# Designing a minibinder against TauB

The target is the taurine import ATP-binding protein TauB, from Bacillota.

Target sequence: MSIRLKNVHADYEGKAIFTDFSLELPAHGALAVLGPSGSGKTTLLRLLAGLITPQKGAVEGLVGKTISMVFQENRLLPWCTSYENIALVQKKRLACPQTLAWLERMELAAWRDSYPNELSGGMQRRVALGRACAFGGDILLLDEPFTGIDEALRERLVPHIKSAAELIVLVTHDSEEAELFKAEKLVLDAV

Starting minibinder: MTEEERKAEKRKELEKAREFLKNPDSREELYDLLLPLPIITGVNLPEEFRKEQIEVIEEKLAALD

Folding the sequences together gives this model.
């Protein structure tokens, strides 16, 4: 069952962000959402994640699907190490092979026992990415996921991230990121 | 930074986290911090999770001694 928004109306802080907005997502692969600040990129992700409800219309096709999301903020548990932050989303407990594999894919193996305040912003971002990818699922929602990550590292990370979910929805301001994901593009207009 | 300074800073951070988790006024902030986990895991047991994390922090504090 395809995921789609049907005639959606949604506000943010009293401003109409979407009015009679419809969109059908691809069944597989990646969709890149581009557009200026305030065009509704994050609002779209929050609608897809079920974190906000449209005032009118519907979001369909999400029943039975697992959703993983990387927010603009890293939202790491500060009392948990890199390993522990990722392991929290795994069904298995300590020393989970999938958790260790994701630390390696995020190039954080040497920092498995580090706490977030011992990591750079880019390293914290990669822990958040690893956590979301380790869960995997049907849909992975990424809100500007490469903040603080240089271009060469980004290129190495993208293949791993693409393998983590059947559909990726990427919010970005950088068309290079859309190309790396081989994503269909959706350009939102200023409101 | 010396090993002793690193341990002192770690203790302060763990004590801060423990007080955050024990403070009933922090529940809204805790729910915001946990927001990725319910989306990712589909499990939302904030009070059980809070108690479990306090125990984890206590174990880590004891290990610094």
């Amino acid at each position: 069952m395809s995921i789609r928004l049907k005639n959606v109306h949604a506000d943010y802080e009293g401003k109409a962000i979407f009015t009679d907005f419809s969109l059908e997502l691809p069944a597989h692969g990646a969709l890149a959402v581009l557009g200026p600040s305030g065009s509704g990129k994050t609002t779209l992700l929050r609608l897809l994640a079920g974190l906000i409800t449209p005032q009118k219309g519907a979001v369909e096709g999400l029943v039975g699907k697992t959703i993983s999301m990387v927010f603009q903020e890293n939202r790491l548990l500060p009392w948990c190490t890199s390993y522990e932050n990722i392991a929290l989303v795994q069904k298995k407990r300590l020393a989970c092979p999938q958790t260790l594999a994701w630390l390696e894919r995020m190039e954080l193996a040497a920092w498995r026992d580090s706490y977030p305040n011992e990591l750079s912003g880019g390293m914290q971002r990669r822990v958040a990415l690893g956590r979301a990818c380790a869960f995997g699922g049907d849909i992975l929602l990424l809100d500007e996921p490469f903040t603080g990550i240089d271009e060469a590292l980004r290129e190495r990370l993208v293949p791993h991230i693409k393998s983590a979910a059947e559909l990726i929805v990427l919010v970005t301001h950088d068309s290079e990121e859309a190309e790396l994901f081989k994503a269909e593009k959706l350009v939102l207009d200023a409101v | 930074m010396t090993e002793e300074e690193r341990k002192a800073e770690k203790r302060k951070e763990l004590e801060k986290a423990r007080e955050f988790l024990k403070n009933p006024d922090s529940r809204e902030e805790l729910y915001d911090l946990l927001l990725p986990l319910p989306i990712i895991t589909g499990v939302n047991l904030p009070e059980e999770f809070r108690k479990e994390q306090i125990e984890v922090i206590e174990e880590k504090l004891a290990a610094l001694d």

All structures and binding effects described here are predicted by computation, and none has been measured in a laboratory.

## P36G

P36, in the binder's second helix, rests against target F71, R75 and R131. Replacing it with glycine leaves predicted binding about the same, so the starting sequence remains the working design. The G36 backbone hydrogen-bonds to target R131, binder L37 settles against that arginine, and binder D32 forms a salt bridge with target R75. These contacts may offset the loss of the proline ring.

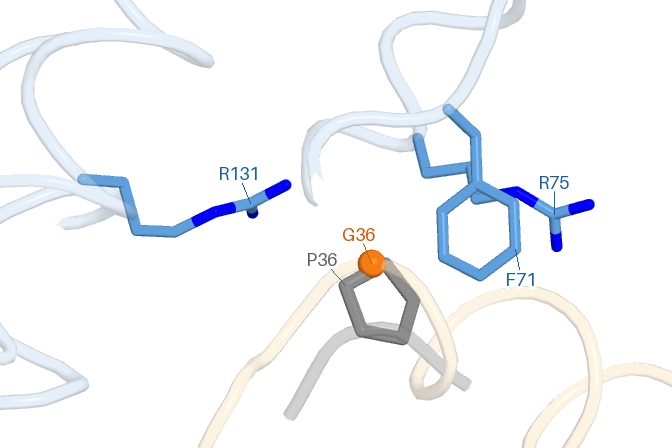
P36G beside target F71, R75 and R131, with the old side chain in gray, the new one in orange and target residues in blue. Throughout, dashed lines are the polar contacts of just the one model drawn; the discussion ignores those that don't recur across predictions.

## L21M/K60R

L21, in the binder's first helix, packs against target W79. K60, in the third, forms a salt bridge with target E84 and hydrogen-bonds to Y115 and the W79 backbone. The mutant is expected to be a weaker binder and is dropped. It has no reliable modelled position on the target. Both edits preserve chemical character, so shape may matter at one or both sites.

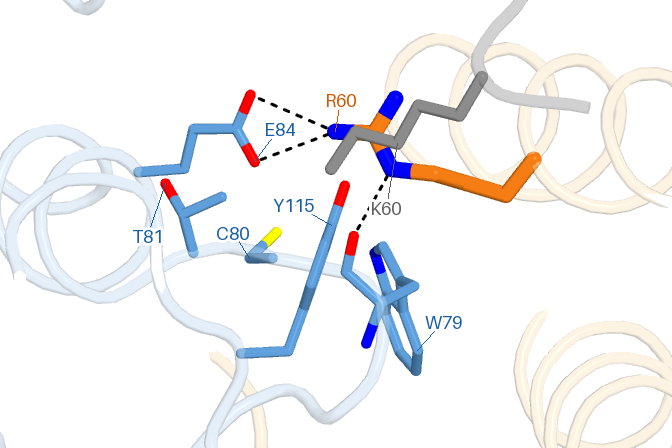
K60R with target W79, C80, T81, E84 and Y115.

## L35E/Q53I

Binder L35, in helix 2, touches target L51 and F71, while Q53, in helix 3, both packs against and hydrogen-bonds to target W79. The result is a predicted loss, with no trustworthy docking, and the pair is discarded. Glutamate brings charge to a nonpolar patch and isoleucine cannot make the side-chain hydrogen bond, so either could be responsible.

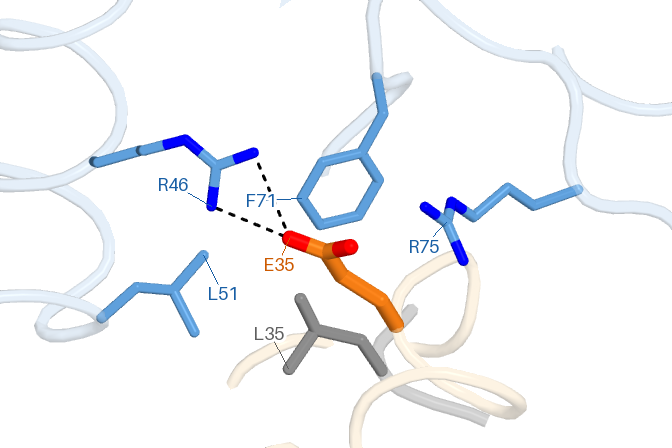
L35E with target R46, L51, F71 and R75.

## A17L/K60E

This mutant enlarges binder A17, which lies against target W79 from helix 1, and reverses the charge of K60, the partner of target E84. By the model, it is far less likely to bind, and it is set aside. Its placement is uncertain. Leucine may crowd the tryptophan, and glutamate would probably repel E84.

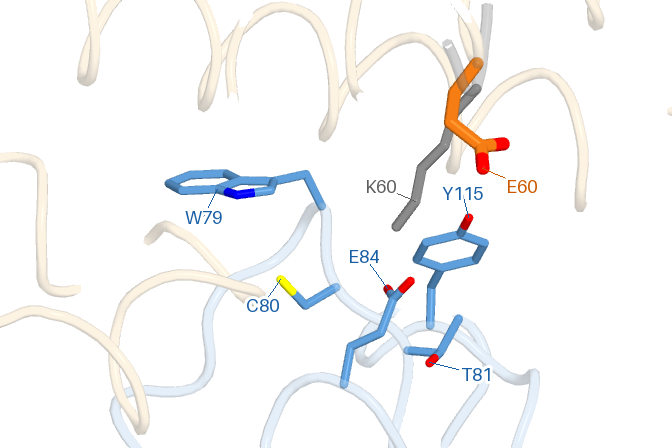
K60E laid onto the earlier design's pose, with target W79, E84 and Y115.

## K10E/L33Q

Binder K10, in helix 1, leans on target Y115, and L33, in helix 2, nestles among target R75, L77 and W79. The mutant underperforms in silico and is not kept. No dependable complex emerges. Glutamine may suit the largely nonpolar site poorly, though the charge reversal at position 10 could also contribute.

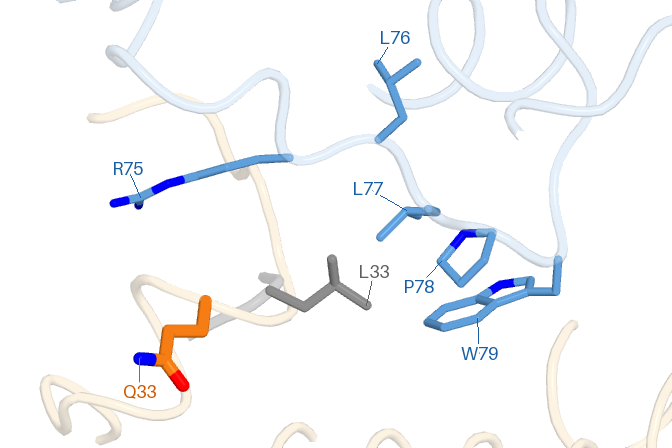
L33Q with target R75, L77 and W79.

## L21R/D32G

These edits replace binder L21, on target W79, and D32, in helix 2, which makes a backbone hydrogen bond to target R75. A large predicted loss rules out the pair, and the model cannot place it with confidence. Arginine puts a charge at a hydrophobic contact, while glycine may loosen the helix.

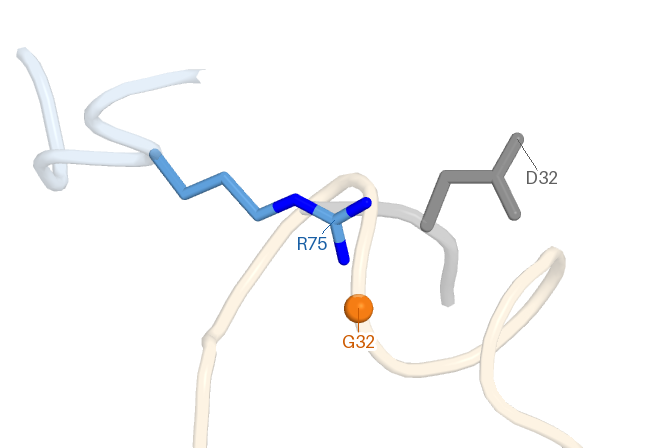
D32G with target R75.

## L33H/Q53L

Binder L33 and Q53 both touch target W79, with L33 also reaching R75 and L77. This mutant is predicted to bind more weakly, so the starting sequence stays. The binding geometry is unresolved. The edits make a nonpolar contact more polar and remove a hydrogen-bonding amide, and their effects cannot be separated.

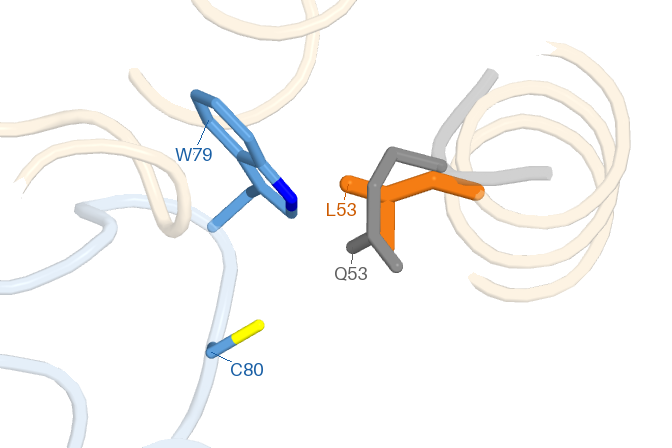
Q53L laid onto the earlier design's pose, with target W79 and C80.

## I40L

I40, in the binder loop after helix 2, packs against target S68, V89 and F135. With leucine there, expected binding is essentially unchanged, and the edit is not adopted. L40 makes no lasting contact with the target, while binder E13 gains a hydrogen bond to target N117. The isoleucine's packing therefore seems dispensable, or at least replaceable.

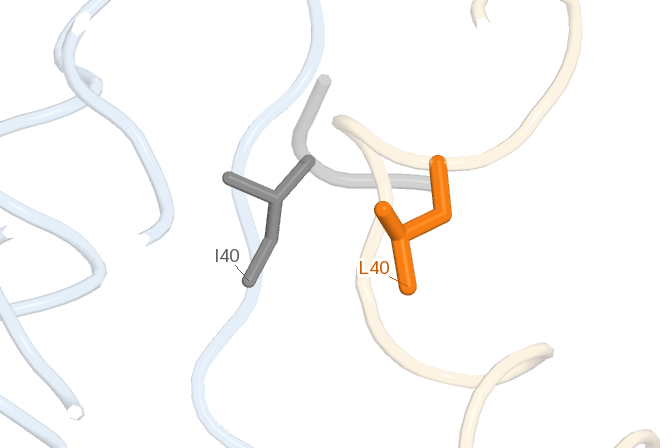
I40L with the old binder laid onto the new pose, and no target residue close enough to be drawn.

## L35I/I57S

Binder L35 contacts target L51 and F71, and I57, in helix 3, contacts target W79. The mutant is expected to be a much weaker binder and is rejected. No credible pose is found. Serine offers the tryptophan little nonpolar surface, and isoleucine's branching near the backbone may fit poorly at position 35.

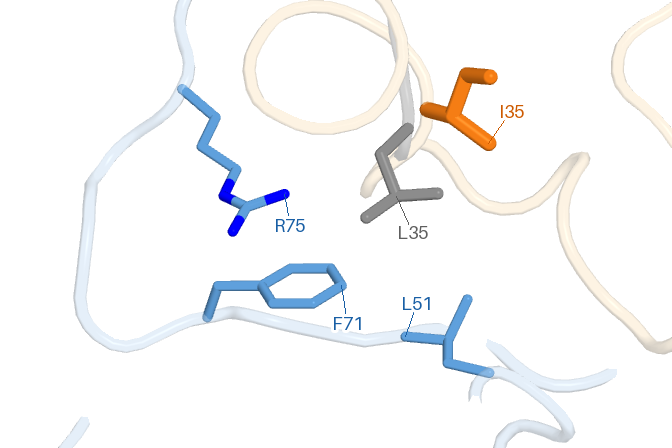
L35I with target L51, F71 and R75.

## I57V

Here the binder's I57, against target W79, is shortened by one carbon. The mutant outperforms in silico and becomes the working design. V57 still packs against W79, so the contacts do not explain the gain. Valine may simply fit more comfortably while keeping the nonpolar surface that serine lacks.

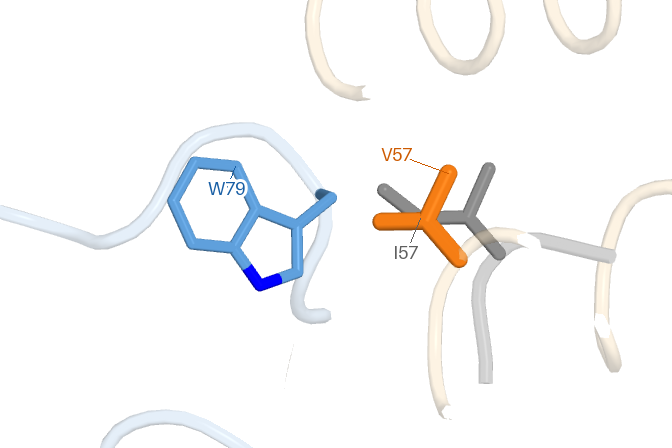
I57V with target W79.

## L21K

Lysine replaces binder L21, which lies against target W79. Binding is predicted to be much weaker than for the working design, which is retained. The mutant has no convincing docked position. This single edit isolates position 21 and suggests that a flexible, charged side chain cannot reproduce leucine's hydrophobic packing.

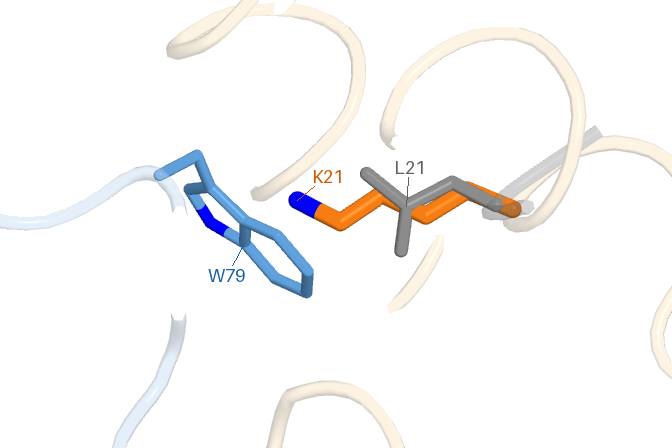
L21K laid onto the earlier design's pose, with target W79.

## A17L

Binder A17, also against target W79, now becomes leucine without an accompanying edit. The predicted loss is large, and alanine stays. The model finds no reliable arrangement for the complex. Leucine probably does not fit the space beside the tryptophan, and it could alone account for the A17L/K60E result.

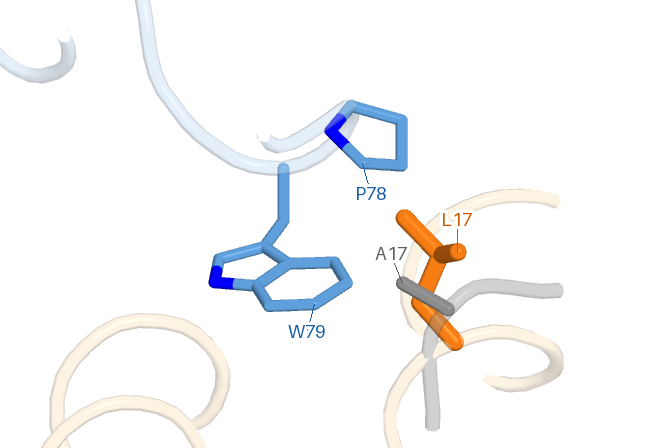
A17L with target P78 and W79.

## L21R

Arginine alone replaces binder L21 at its contact with target W79. The model makes this mutant far less likely to bind, and it is discarded. Its pose is again uncertain. Arginine can stack on aromatic rings, but here both positive residues fare badly, pointing to a need for nonpolar packing. L21R/D32G could thus be explained without any cost from D32G.

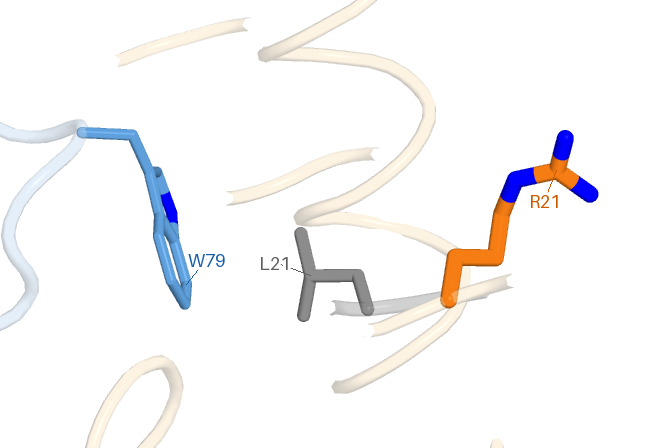
L21R laid onto the earlier design's pose, with target W79.

## P36G/I40E

In the working design, binder P36 touches target F71 and R75, and I40 touches S68, V89 and F135. The mutant is predicted to bind more tightly, and both edits join I57V in the working design.

The G36 backbone bond to target R131 returns, as does the salt bridge from binder D32 to target R75. E40 lies against target T66, and binder P38 takes over the patch that I40 occupied. P36G alone made little difference in the starting sequence, and I40E is untested alone, so the gain may come from the pair rearranging the loop.

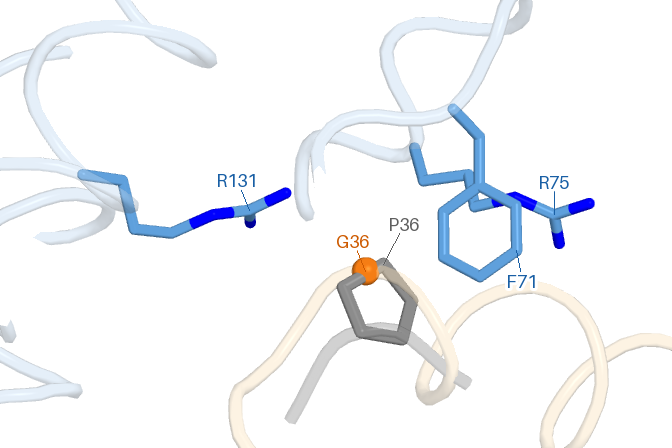
P36G with target F71, R75 and R131.

## P38G

P38, in the binder's loop, now sits against target S68, V89 and F135. Changing it to glycine gives a predicted loss, so proline stays. G38 only grazes target I67 and F135. The binder also loses the D32 salt bridge to R75, L33 packing on W79 and L35 packing on F71. The proline probably both covers the patch and holds the neighboring helix in position.

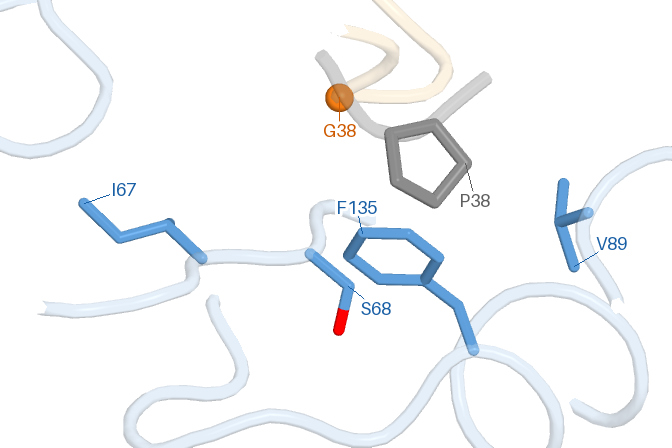
P38G with target I67, S68, V89 and F135.

## D32K/P38G

This mutant combines the glycine at binder P38, on the target's V89/F135 patch, with a charge reversal at D32, which holds target R75 by a salt bridge and a backbone hydrogen bond. It underperforms in silico and is dropped.

K32 and G38 merely brush target R75 and F135, respectively. Binder L35 gains contact with target L51, but L33 leaves W79 and G36 loses its bond to R131. Lysine may be repelled by R75, but P38G already gives a loss alone, so the cost of D32K is unclear.

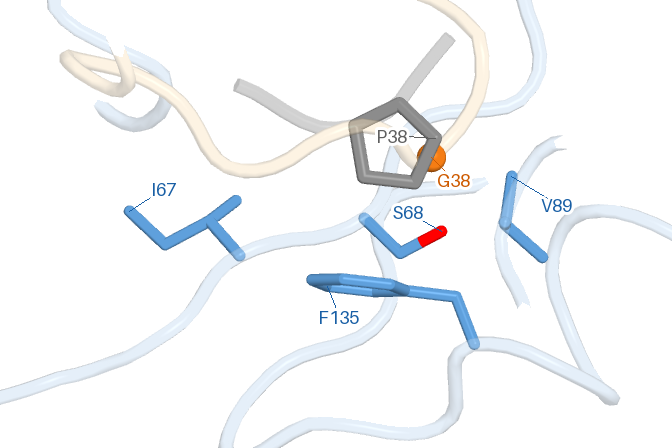
P38G with target I67, S68, V89 and F135.

## K10D

Aspartate replaces binder K10, which rests on target Y115. The mutant is expected to be a weaker binder, and lysine is retained. D10 sits close to target E118, so repulsion between the acids is a likely cause. The same effect may have contributed in K10E/L33Q.

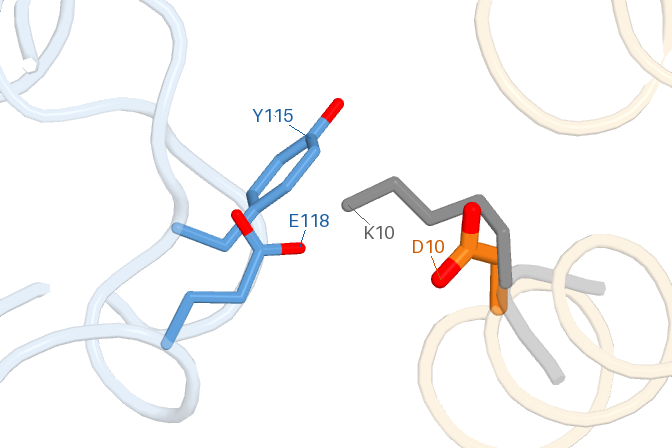
K10D with target Y115 and E118.

## A17D/I39P

Binder A17 packs against target W79, while I39, in the loop, by now makes only marginal contact with target A49 and I67. The outcome is a predicted gain, and both edits enter the working design.

D17 keeps the contact with W79, P39 has no persistent target partner, and binder E13 hydrogen-bonds to target N117. Aspartate, being smaller than leucine, may fit where leucine does not, and proline may stiffen the loop. Neither edit is isolated, and the E13 bond also appears in I40L without a gain, so the contacts leave the cause open.

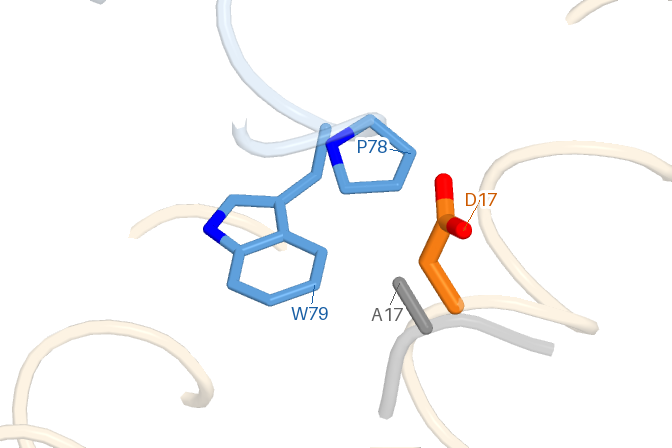
A17D with target P78 and W79.

## The resulting design

The best design carries A17D/P36G/I39P/I40E/I57V. It is predicted to bind far more tightly than the starting sequence, and its interface is modelled with confidence.

Final sequence: MTEEERKAEKRKELEKDREFLKNPDSREELYDLLLGLPPETGVNLPEEFRKEQIEVVEEKLAALD

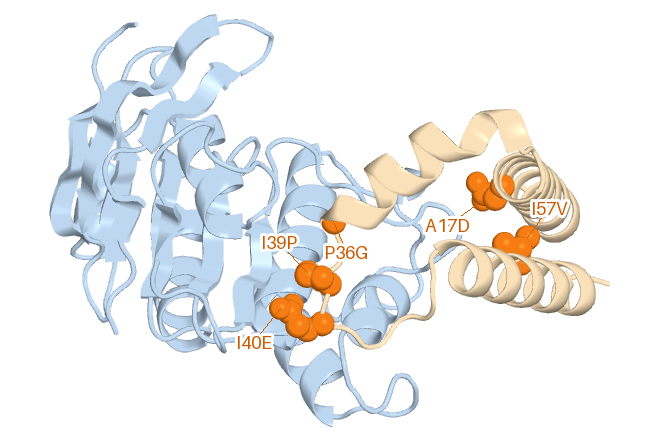
The whole final complex, with the target in pale blue, the binder in pale orange and side chains that differ from the start as orange spheres.

## What TauB wants from a binder

The predictions favor a close fit around target W79, which is surrounded by binder D17, F20, L21, L33, Q53 and V57. They prefer leucine at 21, valine over isoleucine at 57, and a small residue at 17, where alanine and aspartate both serve. Keeping L33, Q53, L35 (on target F71) and K60 (on target E84 and Y115) also looks prudent, although each was changed only in pairs.

Around target R75 and R131, the favored arrangement is an acid at binder position 32 and glycine at 36, adopted together with E40. The target's nonpolar L88, V89 and F135 are covered by binder F49 and the loop from L37 to T41, where proline at 38 has the clearest support.

The predictions argue against positive charge at binder position 21, leucine at 17, glycine at 38, and an acid at 10, close to target E118.